# Antibody recognition of a DUF2283 domain: a case study in side-chain choice

The target was a DUF2283 domain-containing protein, one of a family named for a domain of unknown function. The sequence used may be a single domain of a longer protein.

Target sequence: MAEVAELSKVVRTLPALVSALGQNQIFLHYDDEADILYINFNDTPVEADDSELTDDDLIIRYLSGKIVGITMLNARGKSN

The binder was an antibody Fv, a paired VH and VL. Residues are numbered sequentially along each chain, not by an antibody scheme.

Starting binder: VH: EVKLVESEGGLVQPGSSMKFSCTASGFDFDFYKMAWVRQVPGKGLEWVANISTTSLRKDYLDSLKSRFIISRDNAKNILYLQMSSLKSEDTATYYCARLLGDLALLYWGQGTTLTVSS VL: DIVMTQSQKFMSTSVGDRVSVTCKASQNIKNRLAWYQQKPGQSPKALIYSRRIRVSGVPDRFTGSGSGTDFTLTINNVQSEDLAYFCQQGYSRSWTFGGGTKLEIK

The predicted pose of the binder on its target:
């Protein structure tokens, strides 16, 4: 169980995330069974025209050079 | 529990049409892209088609594009494969599957067999 | 289309052995590779995706490695079942599978 102090530290990082991504809205969908976290900036996913799989297991989705979503694979490390 | 159940298969003659359905449960169906894959018994797997969550993007194996239509009904949680002008080489077990991060097929149905024979 | 080649159609092995199944792509697929296991008469089961991430619930005796065009599924402590293994690329819009590798257990 996370303590309130630790939760507060995590929540305090969210403005930096918003600023870094240039987005006012973030939609999260966690697939618990697959251990994948989907991060979108619209309530429905925008169709990407390009993507990049990073060395730290992120799929960065692009439309016309702008990031439109991030897919975090193995998000909680269940497959470790 | 994620479940994908394909409709009953059949025996049809060349030139016939057939429609498979796949009923999904245990997950938010309209959030996930879906696919069809087929397999001739004792042989390899062949990807048939993918469909995006809103049906705005559909991708097909080039050789099947003119005869096969993938579609979905998000209100009913059903994926479809409409097949027309069937040929003997379309004889296979057809699997419904859910995409994992646009990379892979994590969950598969039990499969349904189409036999195209004169 | 991107051709996925599994050059070994059959491999003989024994229970408890370590086996490496190989898969080669006709071009760089940016590590978008998955591995599947199939028992006779059953649908495929996903084991590994993104070349090395195990699907939840898959035992750690299965490991994926490789990059670019050359990929390997390593199976430690082989079990006493006749199983087939397939690779799949998820890089292009037209997905393709390897031809499969069947383990023959002595």
């Amino acid at each position: 169980m996370a303590e309130v102090a630790e939760l507060s530290k995590v929540v305090r990082t969210l403005p930096a995330l918003v600023s870094a991504l240039g987005q006012n809205q973030i939609f999260l969908h966690y697939d618990d069974e697959a251990d994948i976290l989907y991060i979108n900036f619209n309530d429905t996913p925008v169709e990407a025209d390009d993507s990049e799989l990073t060395d730290d297991d992120l799929i960065i989705r692009y439309l016309s050079g702008k990031i439109v979503g991030i897919t975090m694979l193995n998000a909680r490390g269940k497959s470790n | 529990e994620v479940k994908l159940v394909e409709s009953e298969g059949g025996l049809v003659q060349p030139g016939s049409s057939m429609k498979f359905s796949c009923t999904a449960s245990g997950f938010d169906f309209d959030f996930y892209k879906m696919a069809w894959v087929r397999q001739v018994p004792g042989k390899g797997l062949e990807w048939v088609a993918n469909i995006s969550t809103t049906s705005l993007r559909k991708d097909y194996l080039d050789s099947l594009k003119s005869r096969f239509i993938i579609s979905r009904d998000n209100a009913k949680n059903i994926l479809y494969l409409q097949m027309s002008s069937l040929k003997s080489e379309d004889t296979a077990t057809y699997y419904c599957a859910r995409l994992l991060g646009d990379l892979a097929l994590l969950y598969w149905g039990q499969g349904t067999t189409l036999t195209v024979s004169s | 289309d991107i051709v996925m080649t599994q050059s070994q159609k059959f491999m003989s092995t024994s229970v408890g052995d370590r086996v490496s199944v190989t898969c080669k792509a006709s071009q760089n697929i940016k590590n978008r590779l998955a591995w599947y296991q199939q028992k006779p008469g059953q649908s495929p089961k996903a084991l590994i995706y993104s070349r090395r991430i195990r699907v939840s619930g898959v035992p750690d005796r299965f490991t994926g490695s490789g990059s670019g065009t050359d990929f390997t599924l390593t199976i430690n402590n082989v079990q006493s079942e006749d199983l087939a293994y397939f690779c799949q690329q998820g890089y292009s819009r037209s997905w393709t599978f390897g031809g499969g590798t069947k383990l023959e257990i002595k």

The site lay mostly on strands of the target, with adjoining loops. It mixed aromatic and aliphatic residues (target His29, Ile36, Tyr38, Ile59, Leu73) with acidic ones (target Asp31, Glu33, Glu47, Asp57). In the starting model, VH covered much of the first group through Phe31, Tyr32 and its third loop, while VL Arg52 formed a salt bridge with target Asp57.

All structures and outcomes here are computed, not measured: each change in binding reflects how a structure prediction model scored that variant's interface. Whether any of these antibodies binds in reality is unknown. Each variant was compared with the incumbent, the best design up to that point.

## VH p.Gly101Asn

Compared with the incumbent, VH p.Gly101Asn was predicted to enhance affinity for the target. Gly101, in the third VH loop, had only grazed target Tyr38. Asn101 hydrogen-bonded to target Thr71 and packed against it. VH Lys33 also gained a salt bridge with target Glu47, although VH Tyr32 lost its hydrogen bond to target Asp31. A likely reason is that glycine has no side chain to offer, whereas asparagine's amide suits a threonine hydroxyl. The variant became the incumbent.

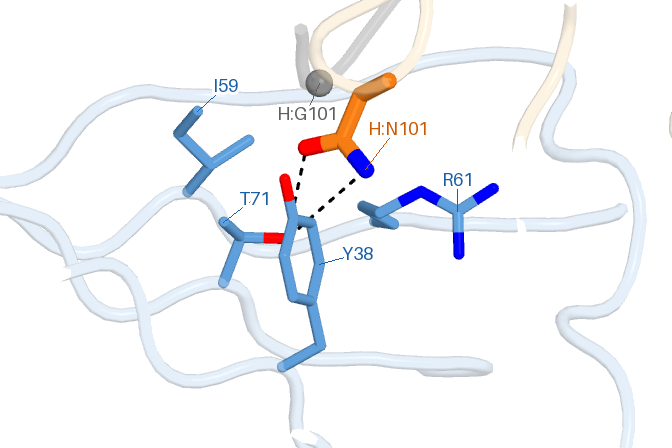
VH p.Gly101Asn beside target Tyr38, Ile59, Arg61 and Thr71, with the old side chain in gray, the new one in orange and the target residues in blue. In every panel, a dashed line is a polar contact in that particular model; a bond that most other predictions lack is treated as absent in the text.

## VH p.Phe31Val

The modelled outcome of VH p.Phe31Val was a loss of binding to the target. Phe31, in the first VH loop, had packed on target His29, Tyr38 and Pro45; Val31 kept only Pro45. Valine is smaller and lacks a ring, which probably left it unable to cover the two aromatic neighbors. The incumbent stayed in place.

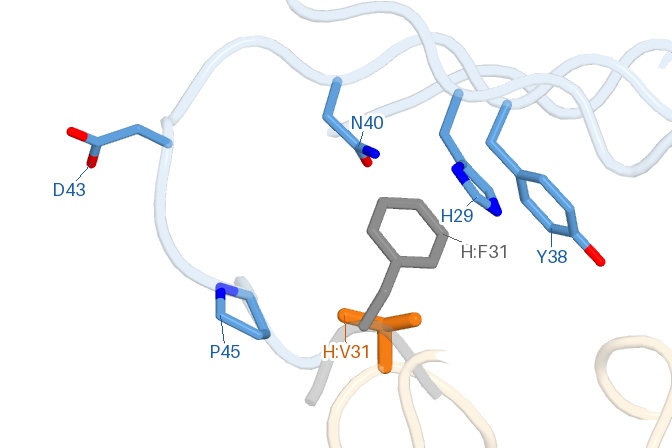
VH p.Phe31Val near target His29, Tyr38 and Pro45.

## VH p.Thr53Ser, p.Thr54Gly and p.Leu103Ile

Predicted affinity for the target after VH p.Thr53Ser, p.Thr54Gly and p.Leu103Ile together: improved. The contacts offered little explanation. In the second VH loop, residue 53 skirted target Thr44 and Pro45 before and after, and residue 54 had no steady contact either way. In the third loop, isoleucine packed on target Ile59 as leucine had. Elsewhere, VL Arg52 gained a hydrogen bond to the backbone of target Thr54. The changes came together, so none can be credited alone, but all three were carried forward.

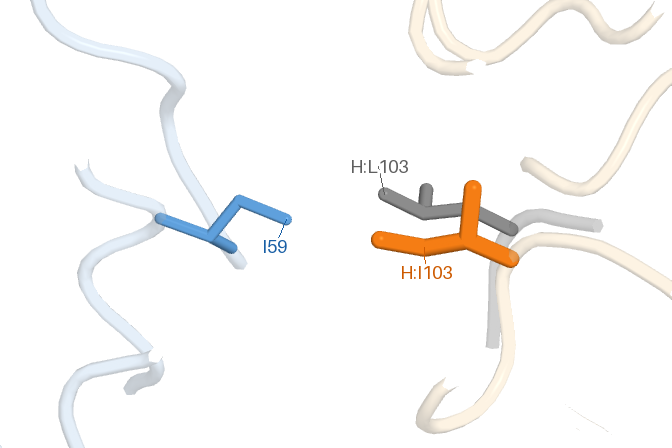
VH p.Leu103Ile beside target Ile59.

## VH p.Phe31Asn

The model's best guess was that VH p.Phe31Asn weakened binding, and by a large margin. Asn31 made a hydrogen bond to target His29 and still touched His29 and Pro45, but the packing on target Tyr38 disappeared. The neighboring VH Tyr32 also lost both its hydrogen bond and its packing on His29. One new polar contact apparently did not repay the loss of an aromatic surface. The incumbent was retained.

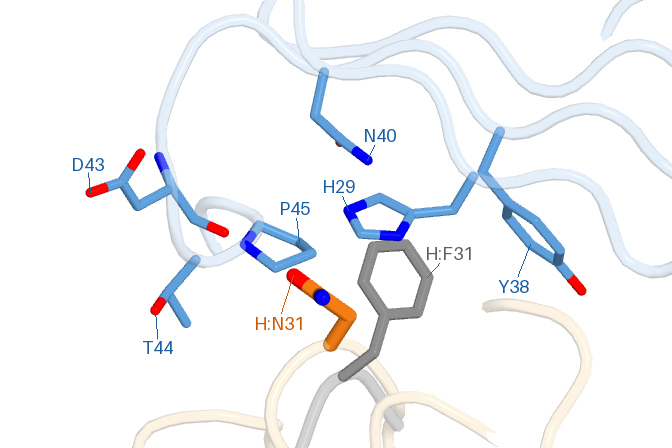
VH p.Phe31Asn near target His29, Tyr38 and Pro45.

## VH p.Asp30Phe, VH p.Leu100Arg and VL p.Ser56Glu

Compared with the incumbent, the combination of VH p.Asp30Phe, VH p.Leu100Arg and VL p.Ser56Glu was predicted to reduce affinity for the target severely. Before the changes, Asp30 had no steady contact, Leu100 packed on target Ile36, and VL Ser56 sat against target Ala34. The model could not place the variant reliably, so its new contacts cannot be read. Introducing charge at two sites beside nonpolar target residues may have contributed, but the individual effects cannot be separated. The incumbent was unchanged.

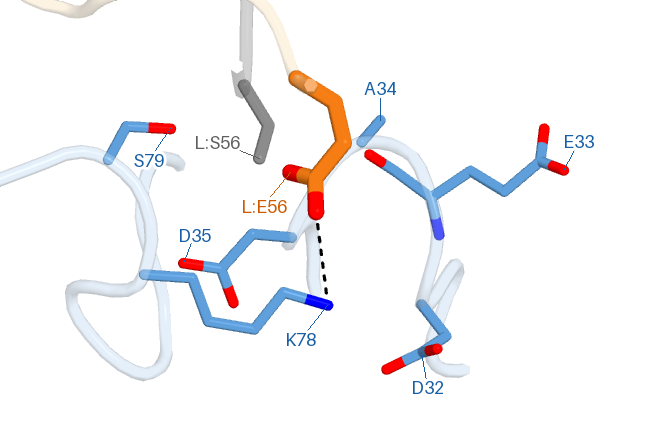
VL p.Ser56Glu in the neighborhood of target Glu33, Ala34 and Ser79.

## VH p.Leu106His

The modelled outcome of VH p.Leu106His was a loss of binding to the target. Leu106, in the third VH loop, had made only marginal contact with target Asp31, Ala34 and Ile36, and His106 packed more definitely on Ala34. Around it, however, hydrogen bonds vanished: from the VH Val2 backbone to target Glu33, from VH Tyr107 to the backbone of target Ala34, and from VL Arg52 to the backbone of target Thr54. The more polar histidine may have suited this partly nonpolar pocket less well. The variant was not adopted.

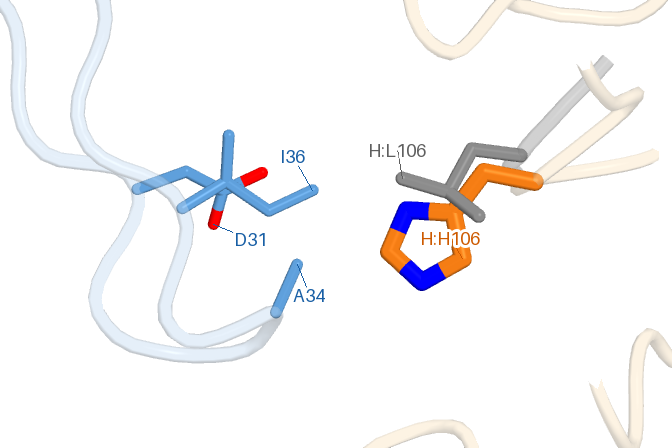
VH p.Leu106His with target Asp31, Ala34 and Ile36.

## VL p.Arg52Asn

Predicted affinity for the target after VL p.Arg52Asn: reduced. Arg52, in the second VL loop, had formed a salt bridge with target Asp57 and a hydrogen bond to the backbone of target Thr54. Asn52 made no steady contact. Asparagine is shorter and uncharged, so it could not replace the ion pair, and new packing by VH Leu100 on target Leu73 evidently did not compensate. The incumbent kept its arginine.

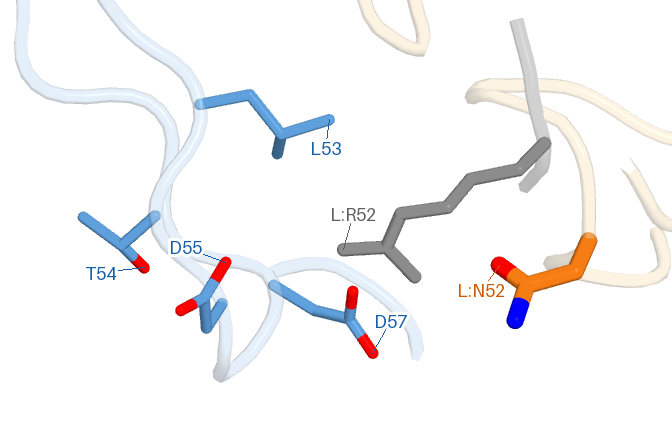
VL p.Arg52Asn near target Thr54 and Asp57.

## VL p.Val55Ala

The model's best guess was that VL p.Val55Ala strengthened binding. Neither side chain touched the target steadily, so the contacts do not explain the result directly. Nearby, VL Ser56 gained a hydrogen bond to the backbone of target Glu33, while VH Ile103 loosened its packing on target Ile59. The smaller alanine may have eased the loop's fit, though that remains speculation. This variant became the incumbent.

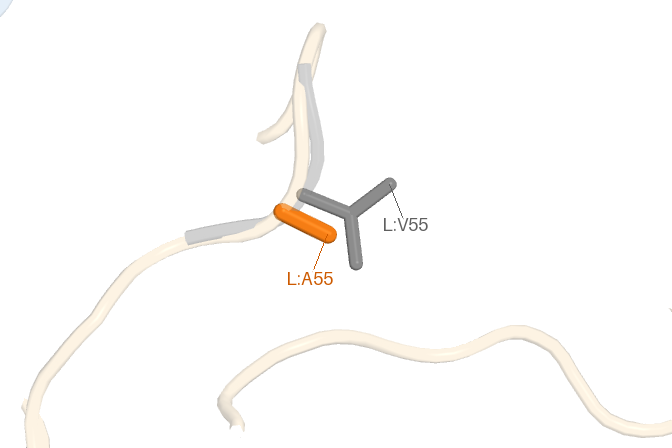
VL p.Val55Ala, with no target residue close enough to be drawn.

## VH p.Lys33Arg, VH p.Asn101Tyr and VL p.Arg32Tyr

Compared with the incumbent, the combination of VH p.Lys33Arg, VH p.Asn101Tyr and VL p.Arg32Tyr was predicted to reduce affinity for the target. Tyr101 gained many contacts, packing on target Tyr38, Ile59, Arg61 and Thr71 and hydrogen-bonding to the last two. Yet Arg33 lost the salt bridge that Lys33 had made with target Glu47, and VL Tyr32 exchanged contacts with target Asp50 and Ser51 for contacts with Leu53. The whole binding pose shifted, and VH Phe31 lost its packing on target His29. More contacts at one residue apparently did not offset losses elsewhere, but the three effects cannot be separated. The incumbent remained.

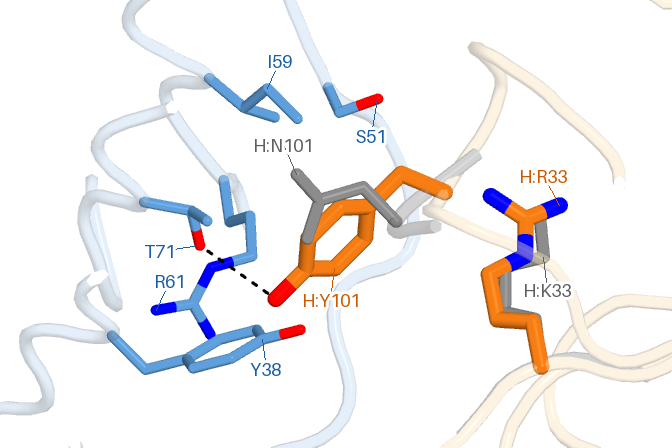
VH p.Asn101Tyr and p.Lys33Arg with target Tyr38, Ile59, Arg61 and Thr71.

## VH p.Asn101Ser

The modelled outcome of VH p.Asn101Ser was a loss of binding to the target. Asn101 had hydrogen-bonded to target Thr71; Ser101 merely skimmed Thr71 and its neighbors. VH Tyr107 also lost its hydrogen bond to the backbone of target Ala34. Serine is polar too, but its shorter side chain probably could not sustain the contact. Asparagine was kept.

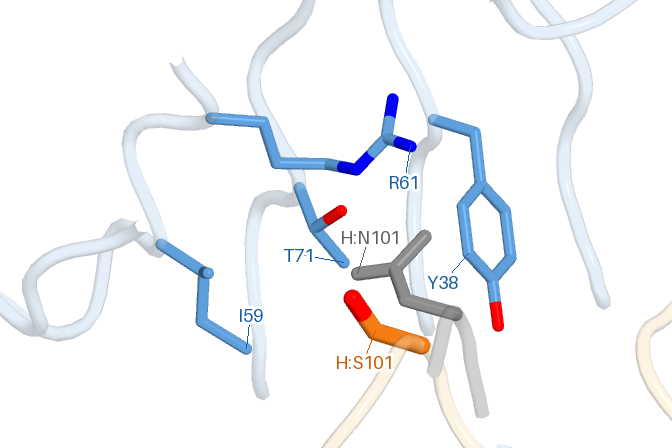
VH p.Asn101Ser beside target Tyr38, Ile59, Arg61 and Thr71.

## VH p.Arg57Lys

Predicted affinity for the target after VH p.Arg57Lys: essentially unchanged. Residue 57, in the second VH loop, packed on target Glu47 with either side chain. Both are long and positively charged, which plausibly explains the tolerance beside an acidic residue. The incumbent stood.

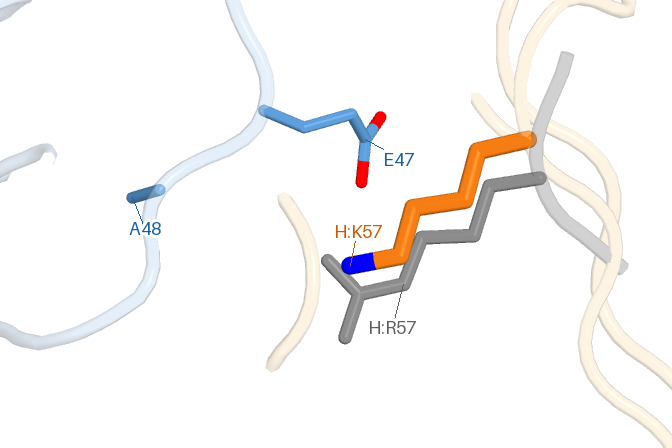
VH p.Arg57Lys near target Glu47 and Ala48.

## VL p.Ser56Thr

The model's best guess was that VL p.Ser56Thr left binding about as it was. Ser56 hydrogen-bonded to the backbone of target Glu33 and packed on target Ala34. Thr56 kept the packing and hydrogen-bonded to the backbone of Ala34 instead. Both residues carry a hydroxyl, so the similar result is unsurprising. The variant was not carried forward.

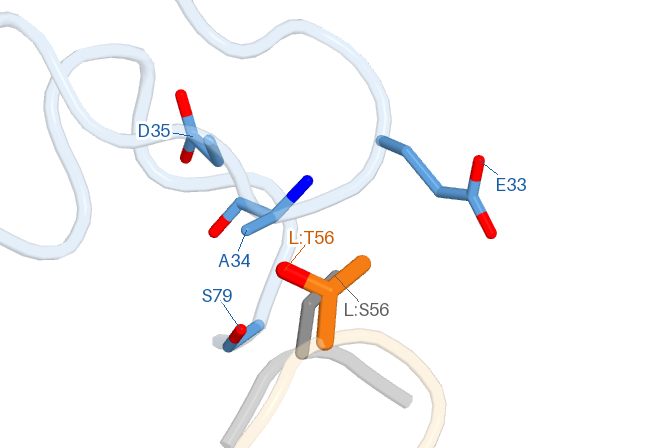
VL p.Ser56Thr with target Glu33 and Ala34.

## VH p.Tyr32Ile

Compared with the incumbent, VH p.Tyr32Ile was predicted to reduce affinity for the target sharply. Tyr32, in the first VH loop, had hydrogen-bonded to target His29 and packed on both His29 and Tyr38. Ile32 kept only the Tyr38 packing. Contacts from VH Lys33 and Ser52 to target Glu47 disappeared as well. Isoleucine has neither ring nor hydroxyl, which likely explains the loss at His29. The incumbent retained tyrosine.

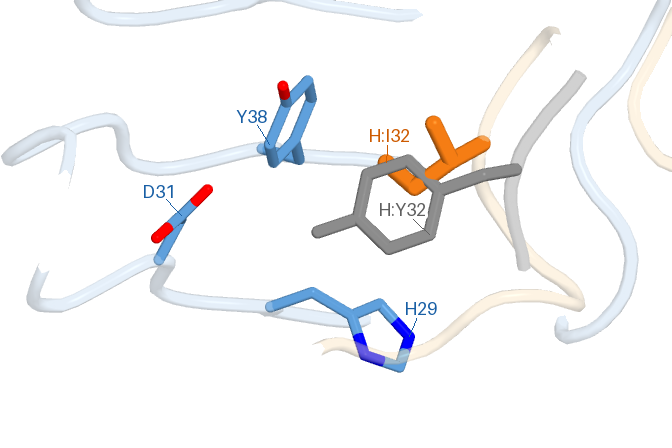
VH p.Tyr32Ile near target His29, Asp31 and Tyr38.

## VL p.Asn31Trp

The modelled outcome of VL p.Asn31Trp was a gain in binding to the target. Asn31, in the first VL loop, had packed on target Leu53 alone. Trp31 spread across target Ser51, Glu52, Leu53 and Ile59, while VL Arg32 gave up its salt bridge with target Asp50. The large aromatic surface of tryptophan probably accounts for the broader coverage. The variant became the incumbent.

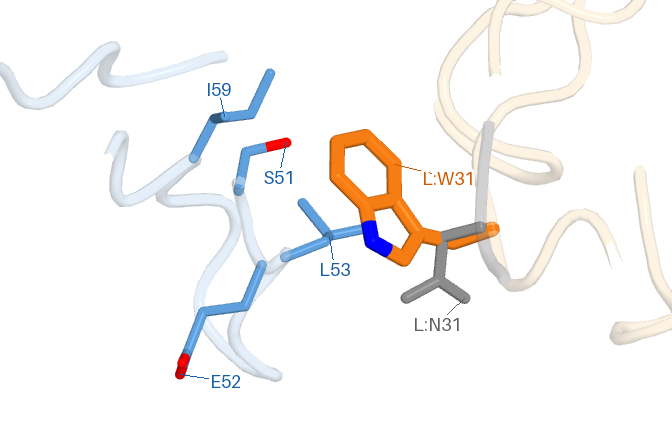
VL p.Asn31Trp against target Ser51, Glu52, Leu53 and Ile59.

## VH p.Tyr107Leu

Predicted affinity for the target after VH p.Tyr107Leu: about the same. Tyr107 had packed on target Glu33 and hydrogen-bonded to the backbone of target Ala34. Leu107 made no steady contact, and the VH Val2 backbone lost its hydrogen bond to Glu33. These contacts therefore seemed to add little to the modelled affinity. The incumbent was not replaced.

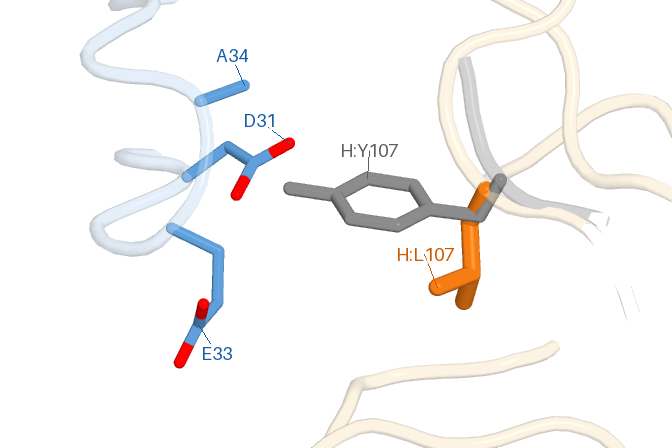
VH p.Tyr107Leu beside target Asp31, Glu33 and Ala34.

## VH p.Tyr32Lys

The model's best guess was that VH p.Tyr32Lys weakened binding. Lys32 still packed on target Tyr38 but lost both the hydrogen bond and the packing at target His29. New hydrogen bonds from VH Arg98 to target Tyr38 and from VH Tyr107 to target Asp31 did not make up the difference. Lysine, like isoleucine, lacks the aromatic ring that had met the histidine. The incumbent stayed.

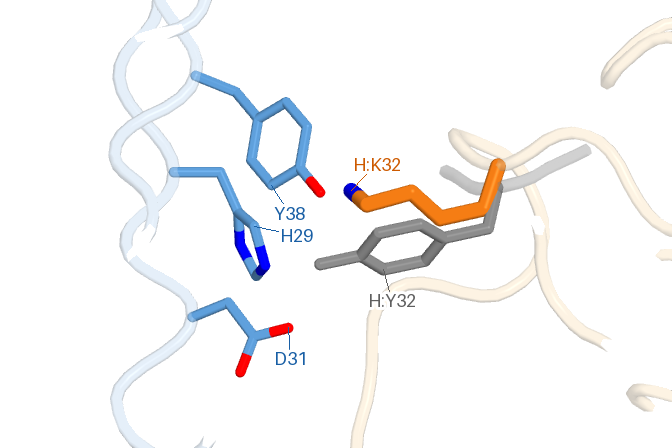
VH p.Tyr32Lys near target His29, Asp31 and Tyr38.

## VH p.Asp28Glu, VH p.Ile103Val and VL p.Tyr49Phe

Compared with the incumbent, the combination of VH p.Asp28Glu, VH p.Ile103Val and VL p.Tyr49Phe was predicted to preserve affinity for the target. Each residue kept its partner: position 28 packed on target His29, position 103 lightly touched target Ile59, and VL position 49 packed on target Leu73. The substitutions were chemically conservative, which fits the result, although opposing small effects could be hidden within the set. None was carried forward.

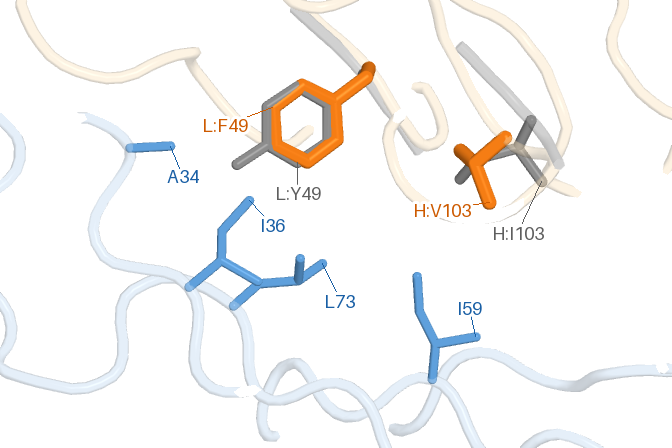
VL p.Tyr49Phe and VH p.Ile103Val near target Ile59 and Leu73.

## VL p.Arg54His

The modelled outcome of VL p.Arg54His was no real change in binding to the target. Arg54, in the second VL loop, had only brushed target Asn74 and Asn80, and His54 only brushed Asn74. With so little contact at stake, the side chain probably mattered little. The incumbent was retained.

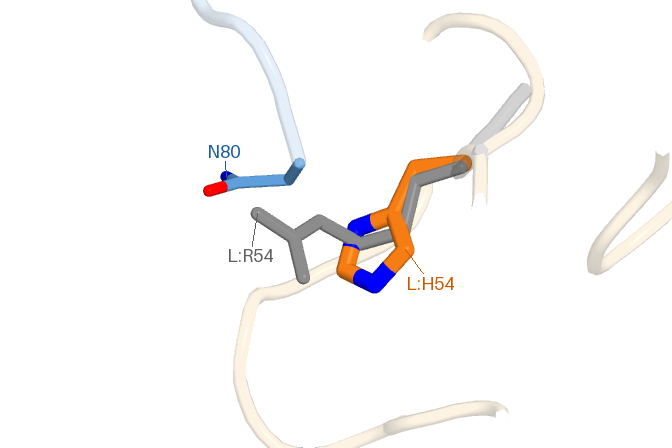
VL p.Arg54His near target Asn80.

## The best design and what the target wants

The best design was therefore the variant that introduced VL p.Asn31Trp, which also carried VH p.Gly101Asn, p.Thr53Ser, p.Thr54Gly and p.Leu103Ile, and VL p.Val55Ala. Its predicted affinity was far better than that of the starting binder, and its interface was modelled with confidence.

Best binder: VH: EVKLVESEGGLVQPGSSMKFSCTASGFDFDFYKMAWVRQVPGKGLEWVANISSGSLRKDYLDSLKSRFIISRDNAKNILYLQMSSLKSEDTATYYCARLLNDIALLYWGQGTTLTVSS VL: DIVMTQSQKFMSTSVGDRVSVTCKASQNIKWRLAWYQQKPGQSPKALIYSRRIRASGVPDRFTGSGSGTDFTLTINNVQSEDLAYFCQQGYSRSWTFGGGTKLEIK

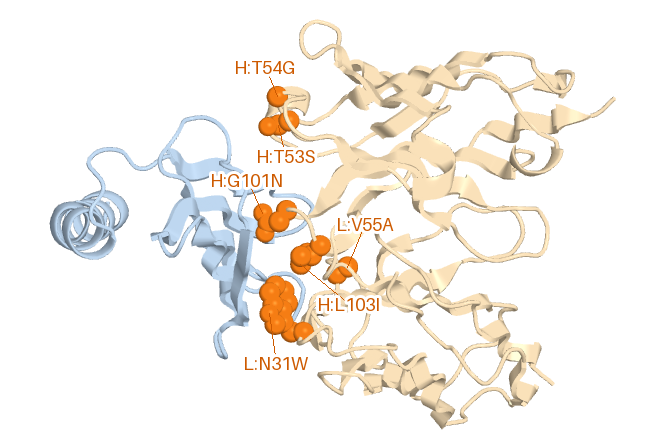
The whole complex, with the target in pale blue, the binder in pale orange, and side chains that differ from the start as orange spheres.

The predictions favor an aromatic anchor on the target's His29 and Tyr38. VH position 31 wanted phenylalanine rather than valine or asparagine, and VH position 32 wanted tyrosine, since isoleucine and lysine both lost the contacts with His29. VL position 31 favored tryptophan, which covered target Leu53 and Ile59.

Polar contacts were favored where they met a specific partner. VL position 52 called for arginine opposite target Asp57, and VH position 101 for asparagine at target Thr71; serine there fell short, and tyrosine did worse only alongside other changes. Lysine at VH position 33 paired with target Glu47, but its replacement by arginine was never tested alone.

At VH position 106, leucine was preferred to histidine. A small hydroxyl residue served well at VL position 56. Placing glutamate there, or arginine at VH position 100, looks risky, though both were tested only within the same failed combination. VH positions 57 and 107 and VL position 54 tolerated the changes tried, leaving them freer for other design needs.